# Interface substitutions in a minibinder against a Cyanophyceae toxin

The starting design was a helical minibinder of 63 residues, modelled against the cytotoxic translational repressor of a toxin-antitoxin stability system from Cyanophyceae. All structures and outcomes described here were computed, and none was measured.

Target sequence: MLAVNREVRYAKSFLIDLKNLEPAAYQRVYNFVFIEFADKSPLHCLPELRQLDSDGIFHRFTLDNYLIGIEIRGQIVKFLRVVPMPDV

Starting design: MSSEIIFKMYFFFLREKGFTNQESLKLIKKQVKKAEKKGFPKETIKGARRHVKIKAKELGVKV

Structure prediction before any mutation:
Amino acid sequence: MLAVNREVRYAKSFLIDLKNLEPAAYQRVYNFVFIEFADKSPLHCLPELRQLDSDGIFHRFTLDNYLIGIEIRGQIVKFLRVVPMPDV
Amino acid sequence: MSSEIIFKMYFFFLREKGFTNQESLKLIKKQVKKAEKKGFPKETIKGARRHVKIKAKELGVKV
């Protein structure tokens, strides 16, 4: 048996960031995070997941034109921040 | 709050795209200014600017 259910948590800062997004972006991020990801929590499906710095706890992934920061501690995934991708 | 993680998310993203340390910090400064105009919380903006300054000093570059 290999099924391990992850616990998903959401920082207050993530909820505040989410409310500051334009309506279409809000809907896209909301659907991904609270509906698609929360159902099975598959880390392998996070687009362009990258480890931030040497501690191995903080990560970033990409969703459309947004960067989403998460904290991974064992079986707990906590959504921390969502920001627009920098204009380059 | 977690202004450090916002800074790290931007800095690592830009470095991954091939920008130099100085270019990355200047682009983050620009992005922070845009966020300020859109009404993001003042403490978030101040924190992000502080991290740009700290990193610039650490790397010996001007921004």

The binder lay with its first helix across the target's strands. Binder I5, I6, M9, Y10 and F13 covered a surface that included target F58, R60, L67, G69, R81 and V83, while binder E16 formed salt bridges with target R50 and R60. From the second helix, binder Q31 and K34 reached P86 and D87 in the target's C-terminal tail.

## The first helix and the target's strands

The first step substituted I to F at position 5, and the variant was predicted to bind on par with the starting design, which remained the running best. The ring kept the isoleucine's contacts with target F58, L80 and R81 and added L52 and G69. Binder M9, however, shifted from target L67, I68 and G69 toward L52, so the packing may have been redistributed more than improved.

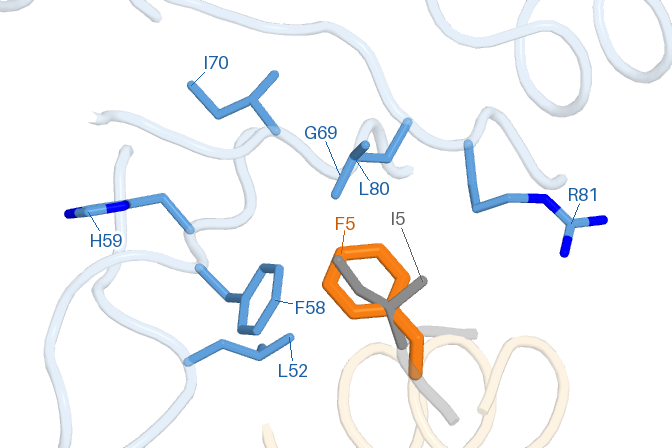
I to F at position 5, with the old side chain in gray, the new one in orange and target residues, including L52, F58 and R81, in blue. Each close-up shows one of several predicted models, with close polar atoms joined by dashes; only those that persist from model to model count as bonds in the text.

The substitution M to W at position 9 was classed as strongly affinity-reducing in the prediction. Methionine had rested against target R60, L67, I68 and G69, whereas the tryptophan variant could not be placed reliably on the target. The rigid indole was probably too large for this site.

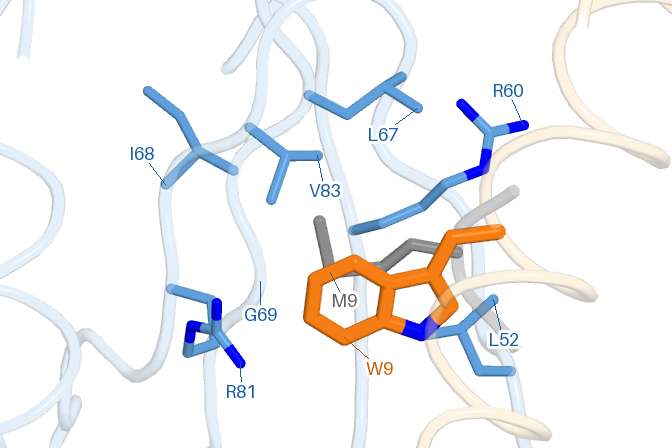
M to W at position 9, with target R60, L67, I68 and G69.

For predicted binding, F to V at position 13 was neutral and was not kept. Valine reached the same target residues as phenylalanine, namely R60, L67, M85 and P86, which suggested that a smaller hydrophobic group could serve this patch.

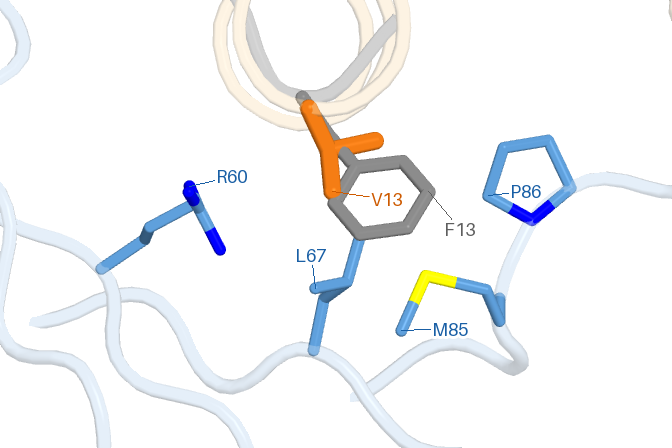
F to V at position 13, beside target R60, L67, M85 and P86.

The variant with F to N at position 12 was expected to bind more strongly and became the running best. Phenylalanine had only leaned on target L52; asparagine preserved that contact and added a hydrogen bond to target R60. An amide oxygen can accept a hydrogen bond from arginine, which plausibly made it the better match here.

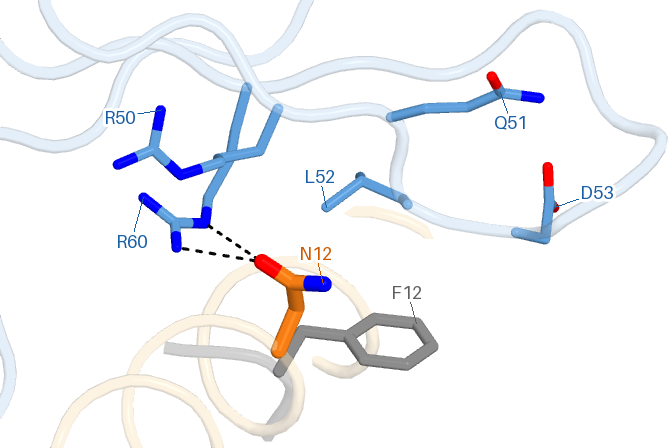
F to N at position 12, with target Q51, L52 and R60.

The next step, M to L at position 9, was computed to be affinity-neutral, and methionine stayed. Leucine held on to target R60 and G69 and exchanged L67 and I68 for L52, while binder N12 gained a hydrogen bond to the backbone of target Q51. An aliphatic side chain of similar size apparently filled the site about as well.

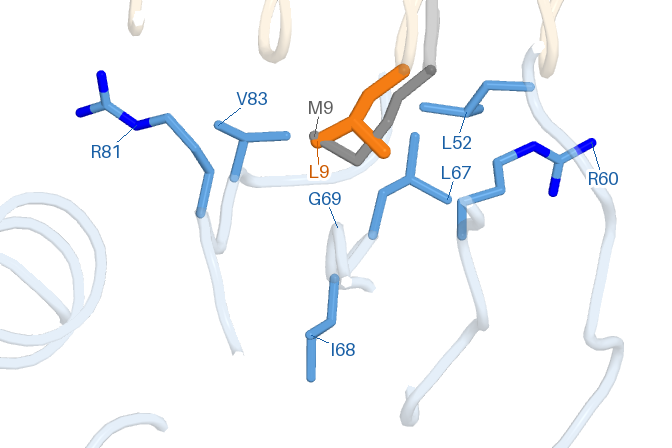
M to L at position 9, among target L52, R60, L67 and G69.

## The second helix and target P84

In the model, K to M at position 38 was beneficial for binding, and it was carried forward with N12. Lysine had made no lasting contact with the target, but methionine settled against target P84, whose nonpolar ring likely suited an uncharged partner. Binder F40 also gained contacts with target D17 and N20, and binder L27 with target V88, so the benefit may have extended beyond the substituted residue.

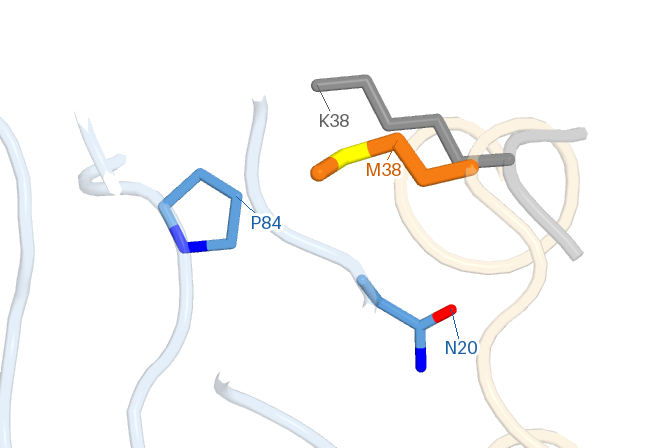
K to M at position 38, with the old binder laid onto the new pose near target N20 and P84.

## The first helix beside target R60

With F to K at position 13, binding was predicted to be weaker than that of the running best. Lysine still lay against target R60, L67 and M85 and formed a salt bridge with E48, but it lost target P86 and brought its positive charge close to R60. Since valine had been tolerated, the charge was a likelier cause than the missing ring.

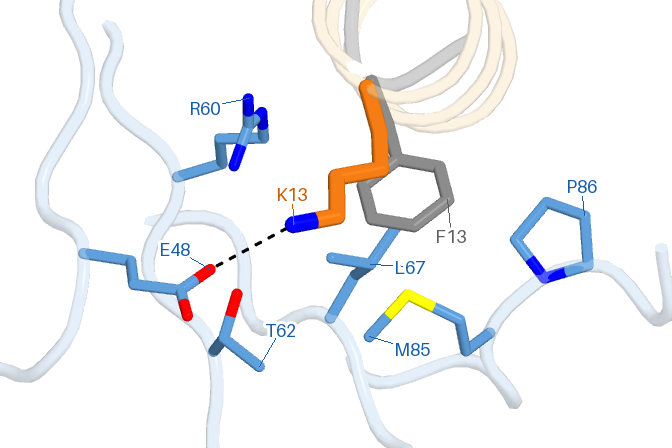
F to K at position 13, with target E48, R60, L67 and P86.

## The loop after the second helix

The substitution F to L at position 40 was modelled as affinity-neutral and was not adopted. Phenylalanine had touched target D17, N20 and P84, whereas leucine found no consistent partner. Binder P41 also lost target I16, and binder T44 its hydrogen bond to target R81. These peripheral contacts therefore seemed to contribute little.

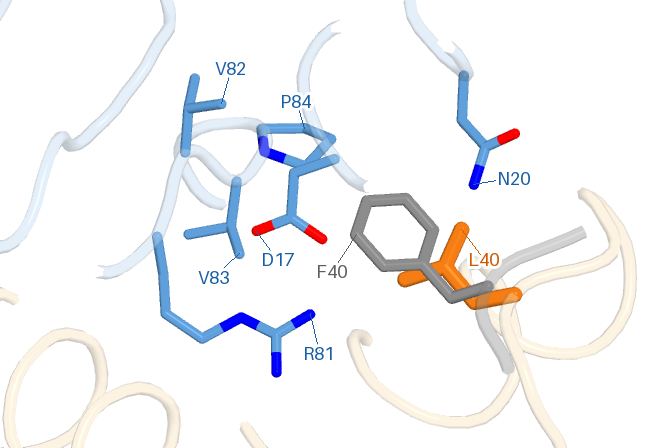
F to L at position 40, near target D17, N20 and P84.

For computed binding, G to L at position 39 was highly detrimental. Glycine had only grazed target N20; leucine pressed against it, while binder F40 moved from target D17 and N20 to V83 and binder P41 left target I16. Similar losses had been harmless in the previous step, so the contacts did not explain the drop. The loop may have needed a backbone conformation that glycine adopts more easily.

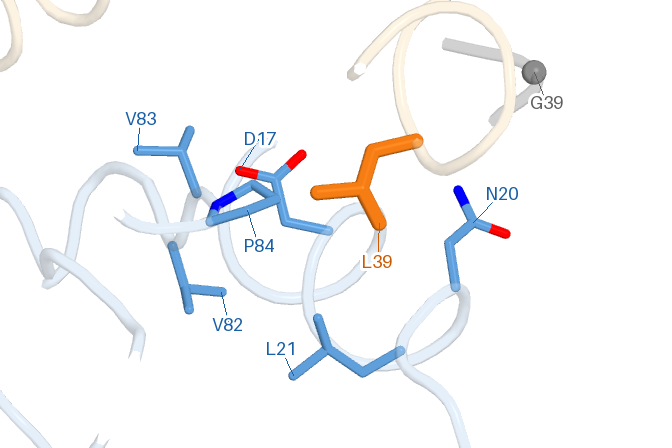
G to L at position 39, with the old binder laid onto the new pose near target D17, N20 and V83.

## The centre of the strand surface

The variant with M to K at position 9 was expected to bind far more weakly than the running best. Methionine's fit against target R60, L67, I68 and G69 gave way to a complex with no dependable arrangement. Lysine is similarly long and flexible, so the likely problem was burying a positive charge next to target R60.

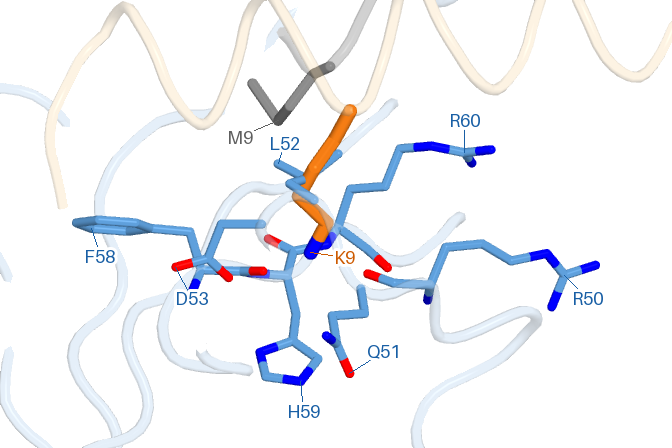
M to K at position 9, with the variant laid onto the earlier design's pose near target L52, F58 and R60.

## Along the second helix

The prediction classed E to K at position 36 as affinity-neutral, leaving the running best unchanged. Neither side chain engaged the target in a sustained way, which probably explained why even a charge reversal went unnoticed.

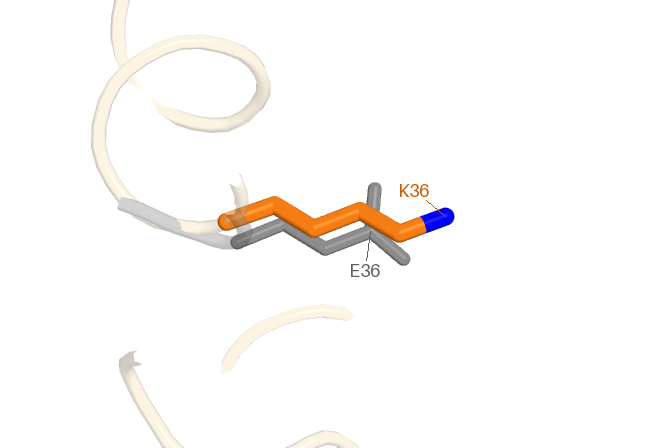
E to K at position 36, with no target residue close enough to be drawn.

The substitution S to T at position 24 was neutral for modelled binding and was not retained. Serine and threonine both sat away from the target, where the extra methyl group had nothing on the target to meet.

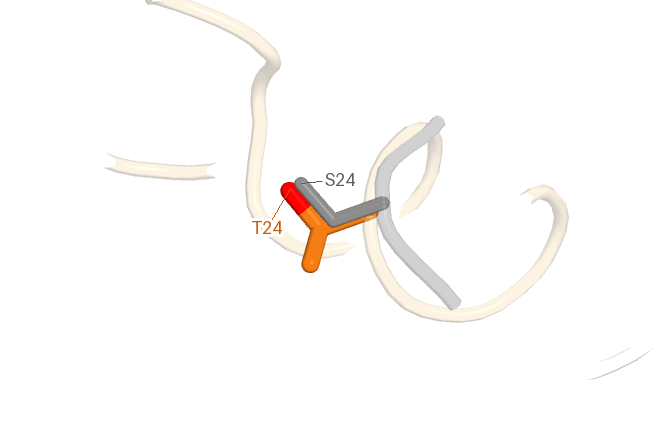
S to T at position 24, with no target residue near enough to appear.

## The binding face of the first helix

The variant with N to V at position 12 was predicted to bind more weakly than the running best. Valine maintained the contact with target L52 but could not form the hydrogen bond to target R60. Both nonpolar residues examined here thus fell behind asparagine, supporting the inference that this bond was the source of its advantage.

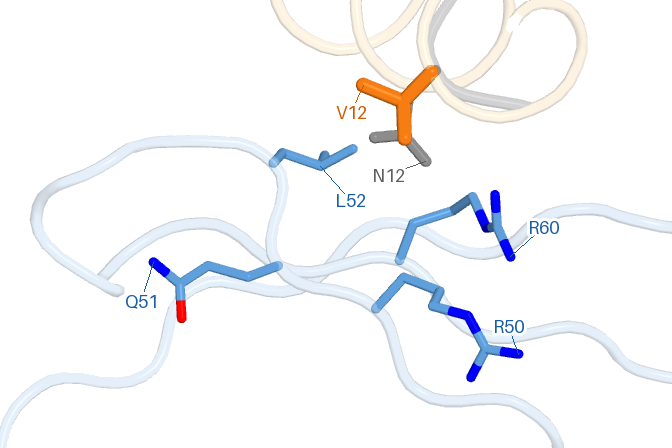
N to V at position 12, beside target R50, Q51, L52 and R60.

The substitution M to S at position 9 was computed to be strongly affinity-reducing. Serine reached only target R60, giving up L67, I68 and G69. The short, polar side chain presumably left a gap where methionine or leucine had buried nonpolar surface.

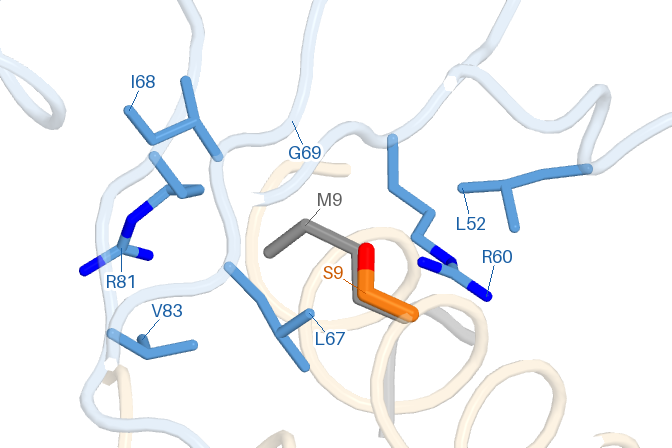
M to S at position 9, with target R60, L67, I68 and G69.

For predicted binding, Y to A at position 10 was detrimental. Tyrosine had covered target L67, V83 and P86 and formed a hydrogen bond to the backbone of target P84, while alanine only brushed L67 and P86. The ring and its hydroxyl were removed together, so their contributions could not be separated.

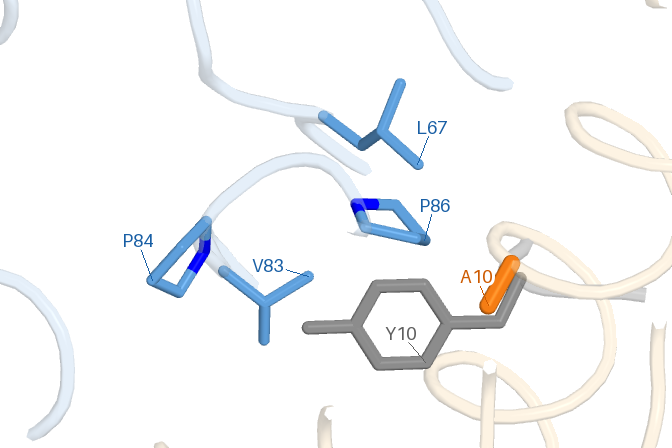
Y to A at position 10, with target L67, V83, P84 and P86.

With M to F at position 9, the design was expected to bind much more weakly than the running best. Phenylalanine kept target I68 and G69 but traded R60 and L67 for L52 and R81. As with tryptophan, hydrophobicity appeared insufficient, and a flat, rigid ring probably fitted the site less well than an aliphatic chain.

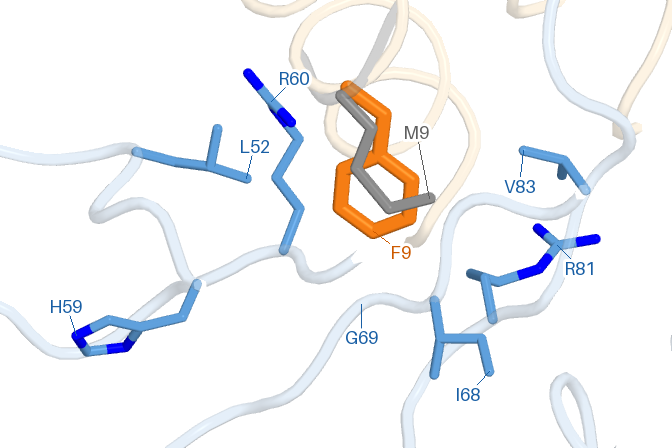
M to F at position 9, among target L52, R60, I68, G69 and R81.

## The target's C-terminal tail

The substitution L to W at position 27 was classed as affinity-neutral in the model and was not kept. Leucine had contacted target V88, and tryptophan reached P86 as well. Meanwhile, binder L14 lost target P86 and binder Q31 lost its hydrogen bond to the backbone of target P84, which may have offset the gain.

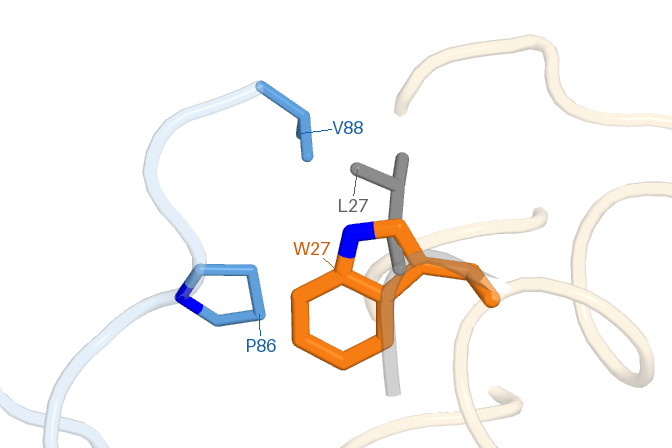
L to W at position 27, beside target P86 and V88.

For computed binding, L to M at position 27 was neutral, and leucine stayed. Methionine met target V88 just as leucine had, consistent with an edge site that accepted nonpolar side chains of different shapes.

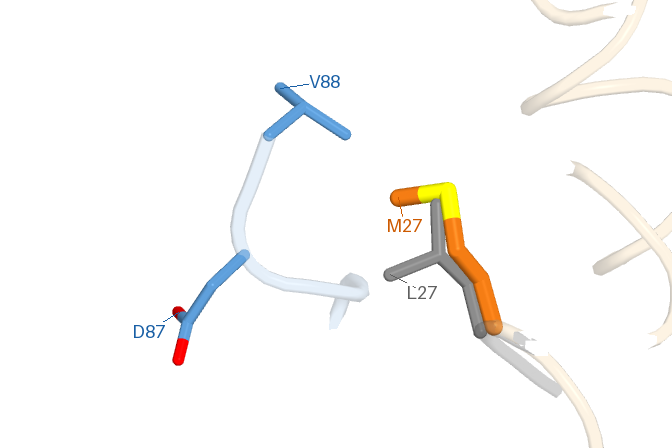
L to M at position 27, beside target D87 and V88.

## The first helix at target F58

The variant with I to R at position 5 was predicted to bind far more weakly than the running best. Isoleucine had lain against target F58 and R81, but no trustworthy placement emerged with arginine. Phenylalanine had been tolerated, so a positive charge on a nonpolar patch beside target R81 was a more plausible cause than bulk alone.

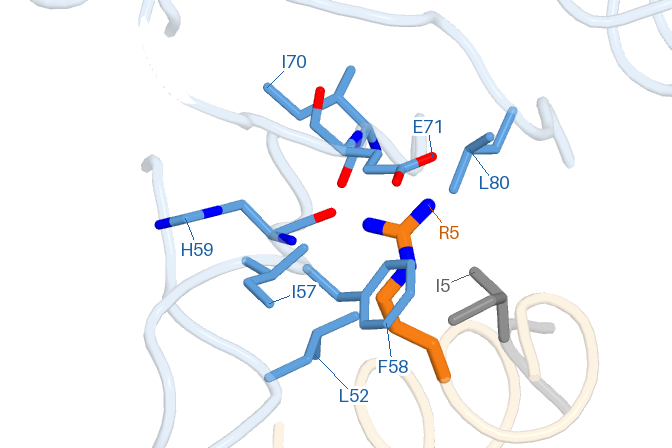
I to R at position 5, with the variant laid onto the earlier design's pose near target L52, F58 and L80.

## The complete interface

The best design overall carried F to N at position 12 and K to M at position 38. It was predicted to bind far better than the starting design, and its interface was modelled with confidence.

Final design: MSSEIIFKMYFNFLREKGFTNQESLKLIKKQVKKAEKMGFPKETIKGARRHVKIKAKELGVKV

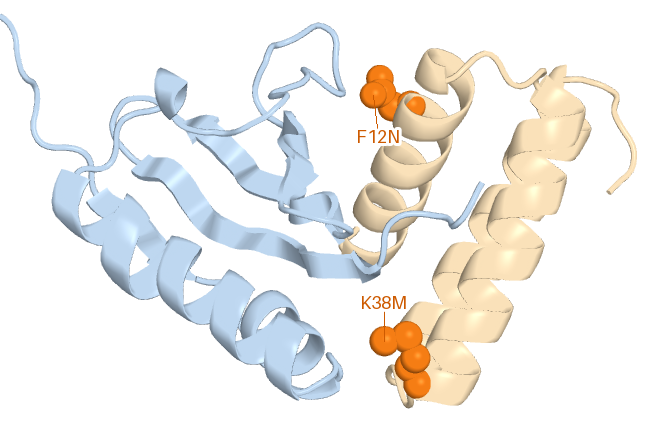
The whole final complex, with the target in pale blue, the binder in pale orange and the side chains that differ from the start as orange spheres.

The predictions favored a binder whose first helix laid uncharged, largely hydrophobic side chains on the target's strands. Binder position 9 needed a medium-sized aliphatic residue, methionine or leucine. Position 5 accepted isoleucine or phenylalanine, position 13 accepted phenylalanine or valine, and position 10 did better with tyrosine than with alanine. Around this core, the predictions favored asparagine at binder position 12, hydrogen bonded to target R60, and methionine at position 38, against target P84, followed by glycine at position 39.

They argued against positive charge at binder positions 5, 9 and 13, an aromatic or small polar residue at position 9, and a bulky residue such as leucine at position 39. The substitutions examined at binder positions 24, 27, 36 and 40 made little predicted difference, even where they added or removed contacts with the target.